# Reworking a Nanobody Against an Asp23/Gls24 Family Protein

The target is an Asp23/Gls24 family protein from Actinomycetes; the sequence shown may be a single domain of it.

Target sequence: MPLPPPAERGATVIPDRVVARIATRVARTALARRAAPPRGGHPEAVAPPDASAATRGGTTRLHLAVDLPYPTDIPGVSLDIQRDVAERVTELTGLPVTEVTVTVRRLVPKAGFARGRVQ

The binder is a nanobody, a single antibody domain.

Starting nanobody sequence: QVQLVESGGGLVQAGGSLRLSCAASGRTLSSYVMGWFRQAPGKEREIVGAIILKVNILYYADSVRGRVTISRDYAQNTVYLQMNSLKPEDTAVYYCAAGSPRHGTQIPLAEQYAYWGQGTQVTVSS

Folding the sequences together gives this model.
């Protein structure tokens, strides 16, 4: 009976869907700290992030889909989220994250800005 | 400074696909926010999508989400807009624009973009 290498069996313990669920949770926390949605029950609330993961050769690539409030520092917030997610996912899974791509699905206008009355 | 030239526009049937190109000269695109905008007759110019090349951040407007993809070719200093499942309401002049490399750029706001191409017409027939 062929004996698979122990490292290869251990390396397949975390399915991509599980890594993606971890990344989703981490992204939600990072967004809450860095781009909190408007308070007060805004009808067009920022939707939670989605994530996907692809693990190959013991490393992971992540894709995040996020909504952001608008106006905001979109490049800065997104870069911070990329870093936070990569670091935390690696910490929780033991998988190095080699790439995090961010797609901003929607820019959700803050109250007042969307109405076109800008002071 | 940077000069932008769009190409790839034309007439296409509904459900079809088209790839627009934005070739840049004078400056490397790598530090800019690159935006694709469109303007239909009688309407305001609106964002289609944008890419921040240095940090690989993508944005797509709701009206085209799932149907467009922005990509780049660093060797050719070119950004692309791939459009699929085209609809008659996608008919417009499409513009490529380059915006400030500074933090705080408001991606959907056309006035944040300093450099513009001449536009390329896309017409989607039923």
């Amino acid at each position: 009976m062929p004996l698979p290498p122990p490292a290869e069996r251990g390396a397949t313990v975390i399915p991509d869907r599980v890594v993606a669920r971890i990344a989703t949770r981490v992204a939600r926390t990072a967004l809450a700290r860095r781009a909190a949605p408007p308070r007060g029950g805004h009808p067009e609330a920022v939707a939670p992030p989605d994530a996907s993961a692809a693990t190959r050769g013991g490393t992971t690539r992540l894709h995040l889909a996020v909504d952001l409030p608008y106006p905001t520092d979109i490049p800065g917030v997104s870069l911070d989220i990329q870093r936070d997610v990569a670091e935390r996912v690696t910490e929780l899974t033991g998988l190095p994250v080699t790439e995090v791509t961010v797609t901003v699905r929607r820019l959700v206008p803050k109250a007042g800005f969307a109405r076109g009355r800008v002071q | 400074q940077v000069q932008l030239v769009e190409s790839g526009g034309g007439l296409v049937q509904a459900g079809g696909s088209l790839r627009l190109s934005c070739a840049a000269s004078g400056r490397t695109l790598s530090s800019y926010v690159m935006g694709w905008f469109r303007q239909a007759p009688g309407k305001e110019r609106e964002i289609v999508g944008a890419i921040i090349l240095k940090v690989n951040i993508l944005y797509y407007a709701d009206s085209v989400r799932g149907r467009v993809t922005i990509s780049r070719d660093y060797a050719q200093n070119t950004v692309y807009l791939q459009m699929n499942s085209l609809k008659p309401e996608d008919t417009a002049v499409y513009y490529c624009a380059a915006g400030s490399p500074r933090h705080g750029t408001q991606i959907p706001l056309a006035e944040q973009y300093a450099y513009w191409g001449q536009g390329t017409q896309v017409t989607v027939s039923s």

The structures described here, and every effect on binding, were computed by a prediction model; none was measured in a laboratory.

## Tyr59→Arg with Leu109→Ala

The starting design served as the first template. Two changes were made together: Tyr59→Arg in the nanobody's second binding loop (CDR2) and Leu109→Ala in its third (CDR3), with residues counted straight along the chain. The variant was a poorer predicted binder, so the template stayed as it was. Neither the template nor the variant gave a reliable predicted complex, so no contacts could be compared. Tyr59→Arg swapped an aromatic ring for a positive charge, and Leu109→Ala removed hydrophobic bulk. Either could have contributed to the predicted loss, but the pair cannot say which.

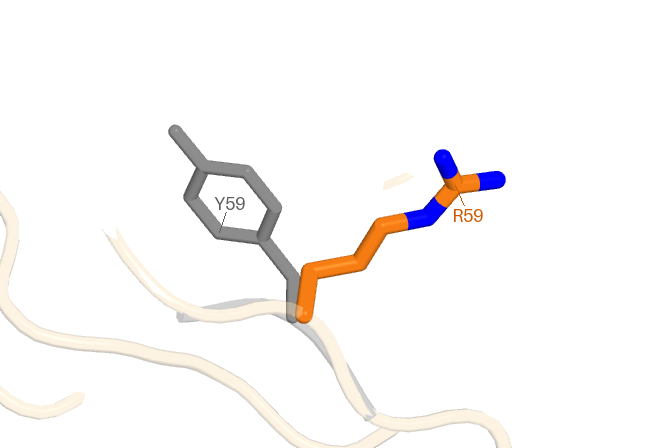
Close-up of the binder's Tyr59→Arg, with the old side chain gray and the new one orange; target residues would be blue, but none is close enough to be drawn. Throughout, dashed lines are the polar contacts of just the one model drawn; the text goes by what most predictions agree on, which may be fewer bonds.

## Leu58→Phe with Thr105→Asn

This variant combined Leu58→Phe in CDR2 with Thr105→Asn in CDR3. It outperformed the template in silico and became the new template. A usable predicted complex now appeared. In it, Phe58 lay against the target's Thr101, while its backbone formed hydrogen bonds with the backbone of the target's Val102 and Val104. Asn105 came only loosely near the target's Thr72 and Pro75. The fuller set of contacts at Phe58 suggests that its large aromatic side chain helped, but the two changes were never separated, so the credit remains shared.

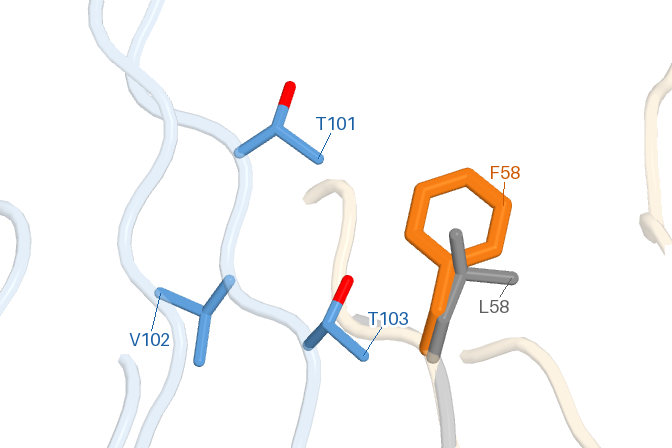
Close-up of the binder's Leu58→Phe beside the target's Thr101, Val102 and Thr103.

## Ile57→Leu

The next change, Ile57→Leu, sat in CDR2 beside Phe58. Computed binding went up, and Leu57 was carried forward. Ile57 had rested against the target's Pro75 and Ser78, both on a helix; Leu57 instead met Val102 and Val104 on a strand. Leucine and isoleucine are equally greasy and nearly equal in size, but they branch at different points. The gain may therefore reflect a better fit of shape against the two valines. It came even though the binder's Tyr59 lost its contact with the target's Leu107.

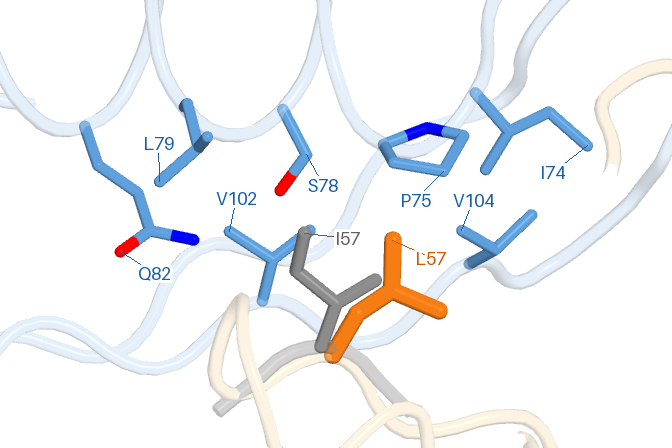
Close-up of the binder's Ile57→Leu among target residues including Pro75, Ser78, Val102 and Val104.

## Phe58→Tyr with Pro108→Phe

Here Phe58→Tyr in CDR2 was paired with Pro108→Phe in CDR3. Predicted binding was essentially unchanged, and the template was kept. Tyr58 preserved everything Phe58 had done: the contact with the target's Thr101 and the backbone hydrogen bonds with Val102 and Val104. Phe108 touched the target's Tyr70 as well as Leu107, which Pro108 had already reached. Tyr59 regained Leu107, while Leu57 lost Val102. Position 58 probably tolerated the added hydroxyl because the aromatic ring remained, although an effect of one change could have masked that of the other.

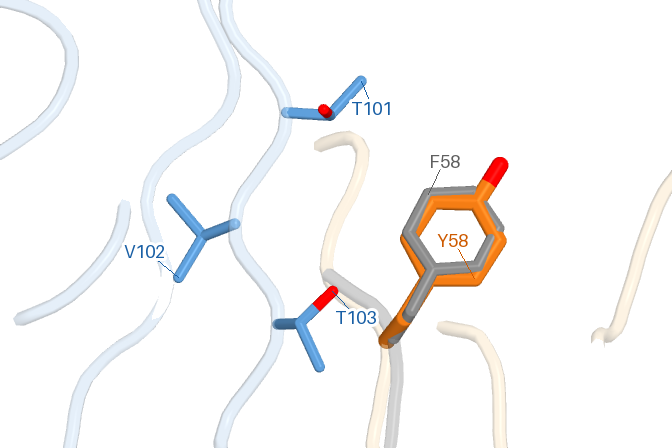
Close-up of the binder's Phe58→Tyr beside the target's Thr101, Val102 and Thr103.

## Val55→Leu

Val55→Leu lengthened a hydrophobic side chain near the start of the CDR2 contact stretch. The variant was a better predicted binder and became the template. Val55 had touched the target's Leu79; Leu55 settled against Pro75. The hydrogen bond from the backbone of residue 55 to the target's Gln82 survived, as expected for a bond that does not depend on the side chain. Nearby, Leu57 gained contact with Ser78, and Tyr59 again met Leu107. The longer side chain plausibly filled more of this greasy surface.

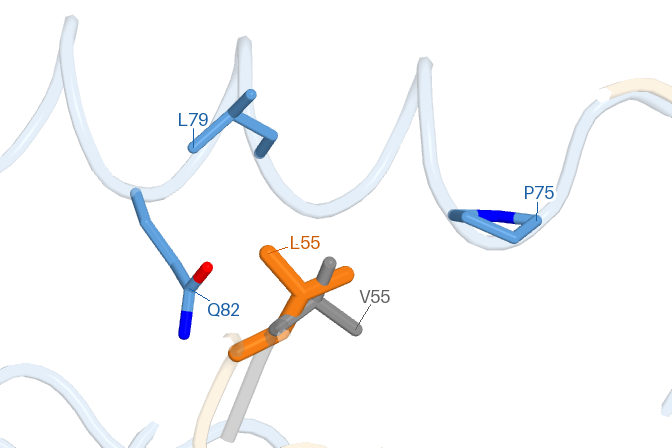
Close-up of the binder's Val55→Leu beside the target's Pro75, Leu79 and Gln82.

## Asn56→Tyr

Asn56→Tyr replaced a small polar residue in CDR2 with a large aromatic one. The variant underperformed by a wide margin in silico, and Asn56 was retained. In the template, Asn56 sat against the target's Thr101 and shared a backbone-to-backbone hydrogen bond with Val102. With Tyr56, the model no longer settled on a dependable complex. The likeliest reason is size: a space that suited asparagine may not have had room for a tyrosine ring.

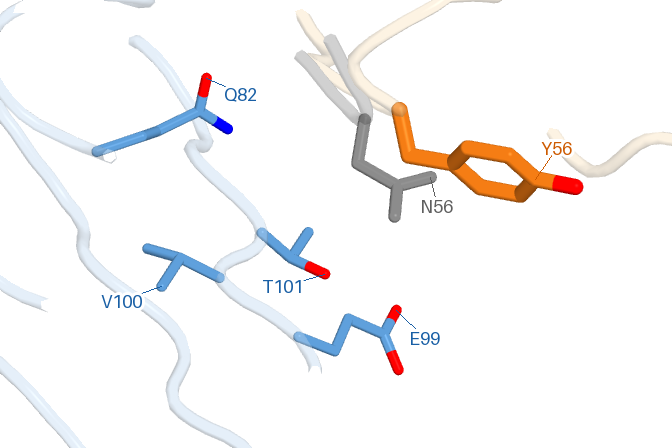
Close-up of the binder's Asn56→Tyr, with the variant laid onto the earlier design's pose, near the target's Gln82, Glu99, Val100 and Thr101.

## Tyr59→Lys with Gly104→Leu

Tyr59→Lys in CDR2 came together with Gly104→Leu in CDR3. Computed binding went down sharply, so neither change was kept. Tyr59 had been lying against the target's Val104 and Leu107, whereas Gly104 made only slight contact with Asp73. No reliable complex was predicted for the variant. Putting a charged lysine where an aromatic ring had met two hydrophobic residues is a plausible cause, but the bulk added at position 104 could also have contributed.

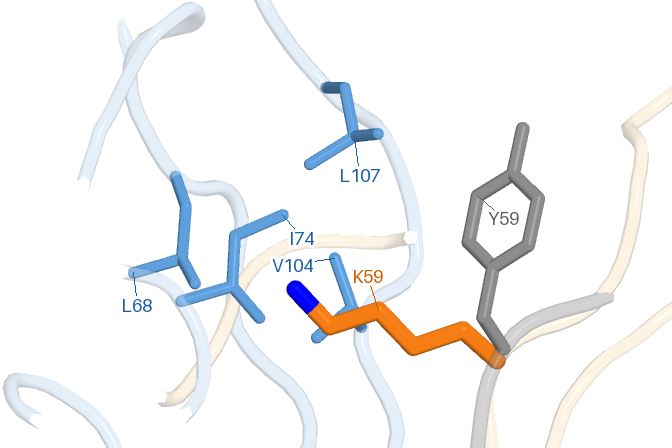
Close-up of the binder's Tyr59→Lys, with the variant laid onto the earlier design's pose, near target residues including Val104 and Leu107.

## His103→Lys

His103→Lys changed a CDR3 residue facing the target's Asp73. It brought no real change in predicted binding, and the template kept His103. The histidine had both touched Asp73 and formed a hydrogen bond to it; the lysine kept the contact but not the hydrogen bond. Lysine's positive charge is well matched to a negatively charged aspartate, which may have offset the loss.

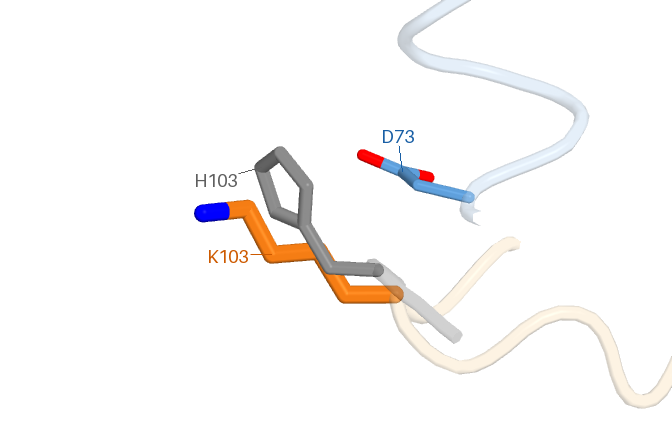
Close-up of the binder's His103→Lys beside the target's Asp73.

## Leu57→Met with Gly104→Ser

This variant carried Leu57→Met in CDR2 and Gly104→Ser in CDR3. It was a far poorer predicted binder, and the template was unchanged. The contacts give no explanation. Met57 touched the same target residues as Leu57 had: Ile74, Ser78 and Val102. Ser104 even gained contact with Pro75, where Gly104 had only grazed Asp73. The large predicted loss therefore has no visible cause, and it cannot be assigned to either change.

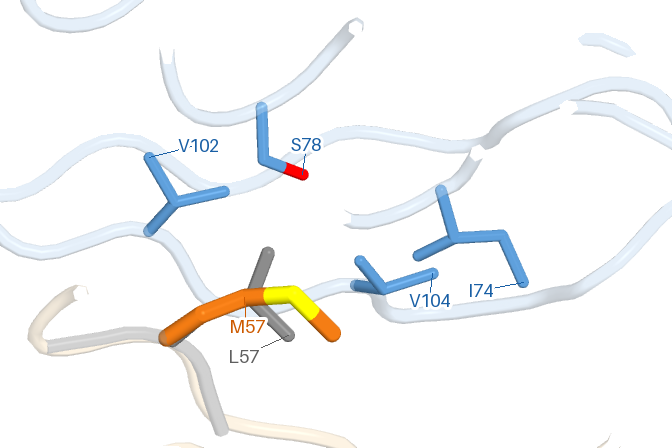
Close-up of the binder's Leu57→Met among the target's Ile74, Ser78, Val102 and Val104.

## Leu57→Phe with Tyr59→Glu

Two CDR2 positions changed at once, Leu57→Phe and Tyr59→Glu. The result was a large predicted loss, and both original residues stayed. The template had Leu57 against the target's Ile74, Ser78 and Val102, and Tyr59 against Val104 and Leu107. No dependable complex emerged for the variant. A negative charge was a poor match for the hydrophobic surface under residue 59, but the bulkier ring at 57 may have done harm too.

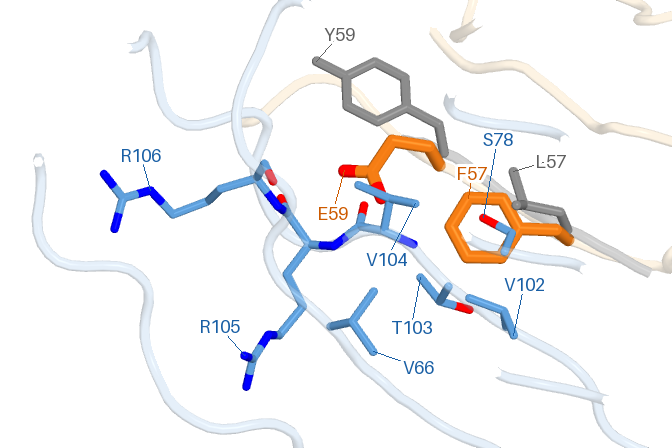
Close-up of the binder's Leu57→Phe and Tyr59→Glu, with the variant laid onto the earlier design's pose, near target residues including Ser78, Val102 and Val104.

## Phe58→Gly

Phe58→Gly stripped the side chain from the middle of CDR2's contact stretch. The variant underperformed the template greatly in silico, and Phe58 remained. Phe58 had contacted the target's Thr101 and Thr103 while its backbone bonded with that of Val102 and Val104. Glycine still has a backbone, yet the model found no reliable complex. The missing aromatic bulk is the simplest explanation, and glycine's added flexibility may have compounded it.

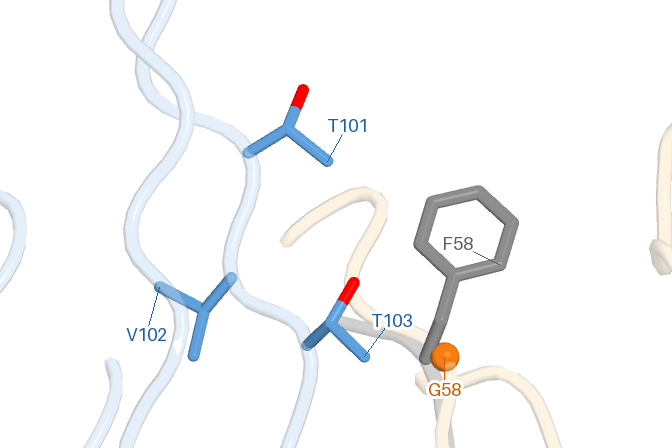
Close-up of the binder's Phe58→Gly, with the variant laid onto the earlier design's pose, near the target's Thr101, Val102 and Thr103.

## Leu55→Asp

Leu55→Asp put a negative charge in place of a hydrophobic side chain in CDR2. Computed binding fell steeply, and Leu55 was kept. Leu55 had rested on the target's Pro75, with its backbone hydrogen-bonded to Gln82. Neither interaction could be read in the variant, which had no trustworthy predicted complex. A charged side chain would be expected to sit badly against the greasy surface formed by Pro75 and nearby Leu79.

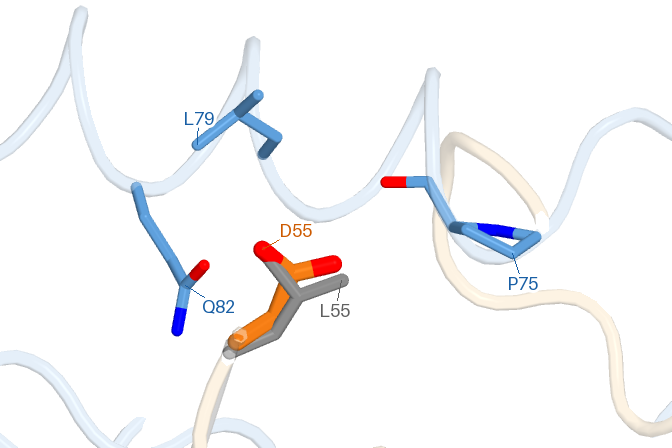
Close-up of the binder's Leu55→Asp, with the variant laid onto the earlier design's pose, near the target's Pro75, Leu79 and Gln82.

## Tyr59→Val

Tyr59→Val tested this CDR2 position by itself. It too produced a far poorer predicted binder, so the template still carried Tyr59. The tyrosine had covered the target's Val104 and Leu107; with valine, no reliable complex was predicted. Because valine is hydrophobic, greasiness alone evidently did not satisfy the model here. The loss is better explained by valine's smaller size and lack of an aromatic ring.

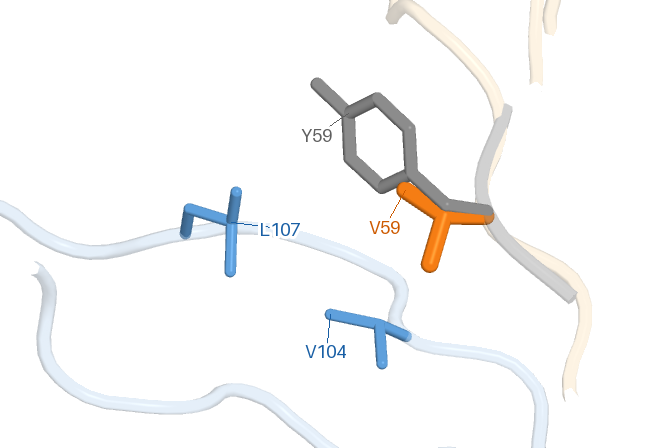
Close-up of the binder's Tyr59→Val, with the variant laid onto the earlier design's pose, near the target's Val104 and Leu107.

## Leu57→Asn

Leu57→Asn exchanged a hydrophobic CDR2 side chain for a polar one of similar size. The predicted loss was large, and Leu57 stayed in place. In the template it touched the target's Ile74, Ser78 and Val102, but the variant yielded no dependable complex. Since the sizes are close, polarity is the likely problem: asparagine gives up the hydrophobic contact that leucine offered to Ile74 and Val102.

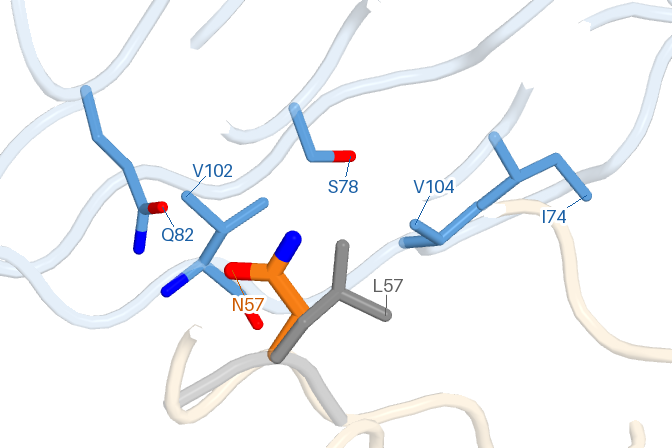
Close-up of the binder's Leu57→Asn, with the variant laid onto the earlier design's pose, near target residues including Ile74, Ser78 and Val102.

## Leu57→Tyr with Gln106→Phe

Leu57→Tyr in CDR2 was joined by Gln106→Phe in CDR3. The variant underperformed heavily in silico, and the template was left alone. Leu57 had its usual contacts with the target's Ile74, Ser78 and Val102, while Gln106 had lain against Tyr70 and Pro71. All became unreadable, because no firm complex was predicted. Both changes introduced large aromatic rings, so crowding is possible, but its location cannot be determined from this pair.

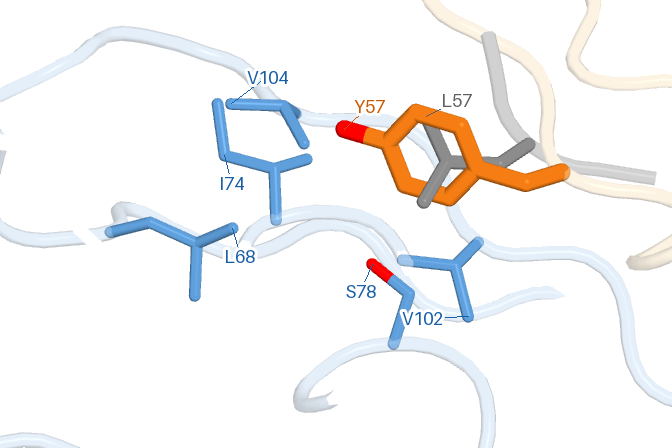
Close-up of the binder's Leu57→Tyr among target residues including Ile74, Ser78, Val102 and Val104.

## Pro101→Met with Leu109→Gln

Both changes lay in CDR3: Pro101→Met and Leu109→Gln. Together they gave a better predicted binder, which became the template. Met101 made the same slight contact with the target's Pro75 as Pro101 had. Gln109 formed a hydrogen bond to Tyr70, which Leu109 had only brushed. Leu57 lost its contact with Ser78. The new polar interaction at 109 is the clearest candidate for the gain, though a contribution from Met101 cannot be excluded.

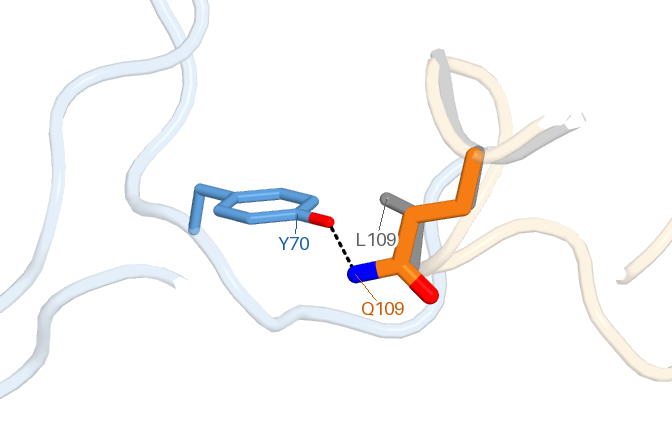
Close-up of the binder's Leu109→Gln beside the target's Tyr70.

## Pro108→Met with Ala110→Ile

The CDR3 changes Pro108→Met and Ala110→Ile were made together. Computed binding went down by a large amount, and the template kept Pro108 and Ala110. Met108 touched the target's Tyr70 and Leu107 just as Pro108 had. Residue 110 had no lasting contact with the target before or after, and Leu57 even gained one with Ile74. The interface contacts thus leave the loss unexplained, and neither change can be singled out.

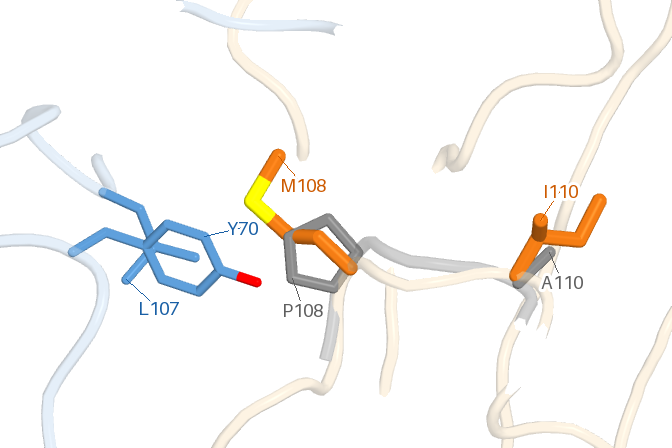
Close-up of the binder's Pro108→Met and Ala110→Ile near the target's Tyr70 and Leu107.

## Asn56→Tyr in the updated template

Asn56→Tyr was tried again, now alongside Met101 and Gln109. Once more it was a far poorer predicted binder, and Asn56 was retained. This time a complex was predicted. Tyr56 kept the contact with the target's Thr101 and the backbone hydrogen bond with Val102, and it added contact with Glu99. However, Leu55 lost Leu79 and Leu57 lost Val104, although Leu57 gained Ser78. The bulky ring may have gained its own contact at the expense of its neighbors' hydrophobic ones.

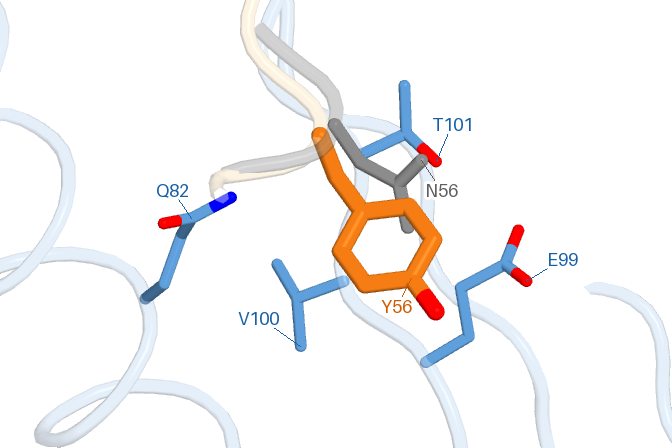
Close-up of the binder's Asn56→Tyr near the target's Gln82, Glu99, Val100 and Thr101.

## The best design

The best design overall was the template that carried Leu55, Leu57, Phe58, Met101, Asn105 and Gln109. It was a far better predicted binder than the starting nanobody, and its modelled interface was held with moderate confidence.

Final nanobody sequence: QVQLVESGGGLVQAGGSLRLSCAASGRTLSSYVMGWFRQAPGKEREIVGAIILKLNLFYYADSVRGRVTISRDYAQNTVYLQMNSLKPEDTAVYYCAAGSMRHGNQIPQAEQYAYWGQGTQVTVSS

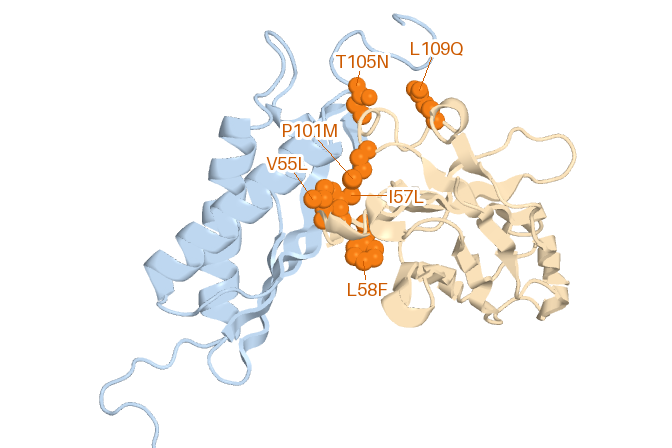
The whole final complex, with the target pale blue, the binder pale orange and the side chains that differ from the start shown as orange spheres.

## What this target wants from a binder

The predictions favored a CDR2 that lay along the target's strand residues 101 to 104 and reached the neighboring helix. Backbone hydrogen bonds from binder residues 56 and 58 to the target's Val102 and Val104 anchored this arrangement, and side chains decided whether it held.

At position 55, the predictions favored a hydrophobic side chain, with leucine ahead of valine and aspartate strongly disfavored. Position 56 favored the small, polar asparagine; tyrosine failed in two different templates. Position 57 favored leucine over isoleucine and clearly rejected asparagine. Methionine, phenylalanine and tyrosine also accompanied large losses there, but always with a second change, so their own effects remain uncertain.

Position 58 favored an aromatic residue. Phenylalanine arrived in a winning pair, tyrosine appeared tolerated in another pair, and glycine alone was costly. Position 59 favored tyrosine, which covered the target's Val104 and Leu107. Valine alone failed badly, and arginine, lysine and glutamate each appeared in losing pairs.

CDR3 played a supporting role. Glutamine at 109, bonded to the target's Tyr70, looked favorable, but it arrived with Met101. Pro108 was worth leaving in place: phenylalanine there brought no gain and methionine came with a large loss, each in a pair. At 103, histidine and lysine were interchangeable beside the target's Asp73.

Overall, the predictions favored hydrophobic side chains at 55 and 57, aromatic ones at 58 and 59, and a compact polar one at 56. They advised against charge at 55 and, less certainly, at 59, and against extra bulk at 56. Retained contacts were no guarantee: some variants kept nearly all of them and still had much weaker predicted binding.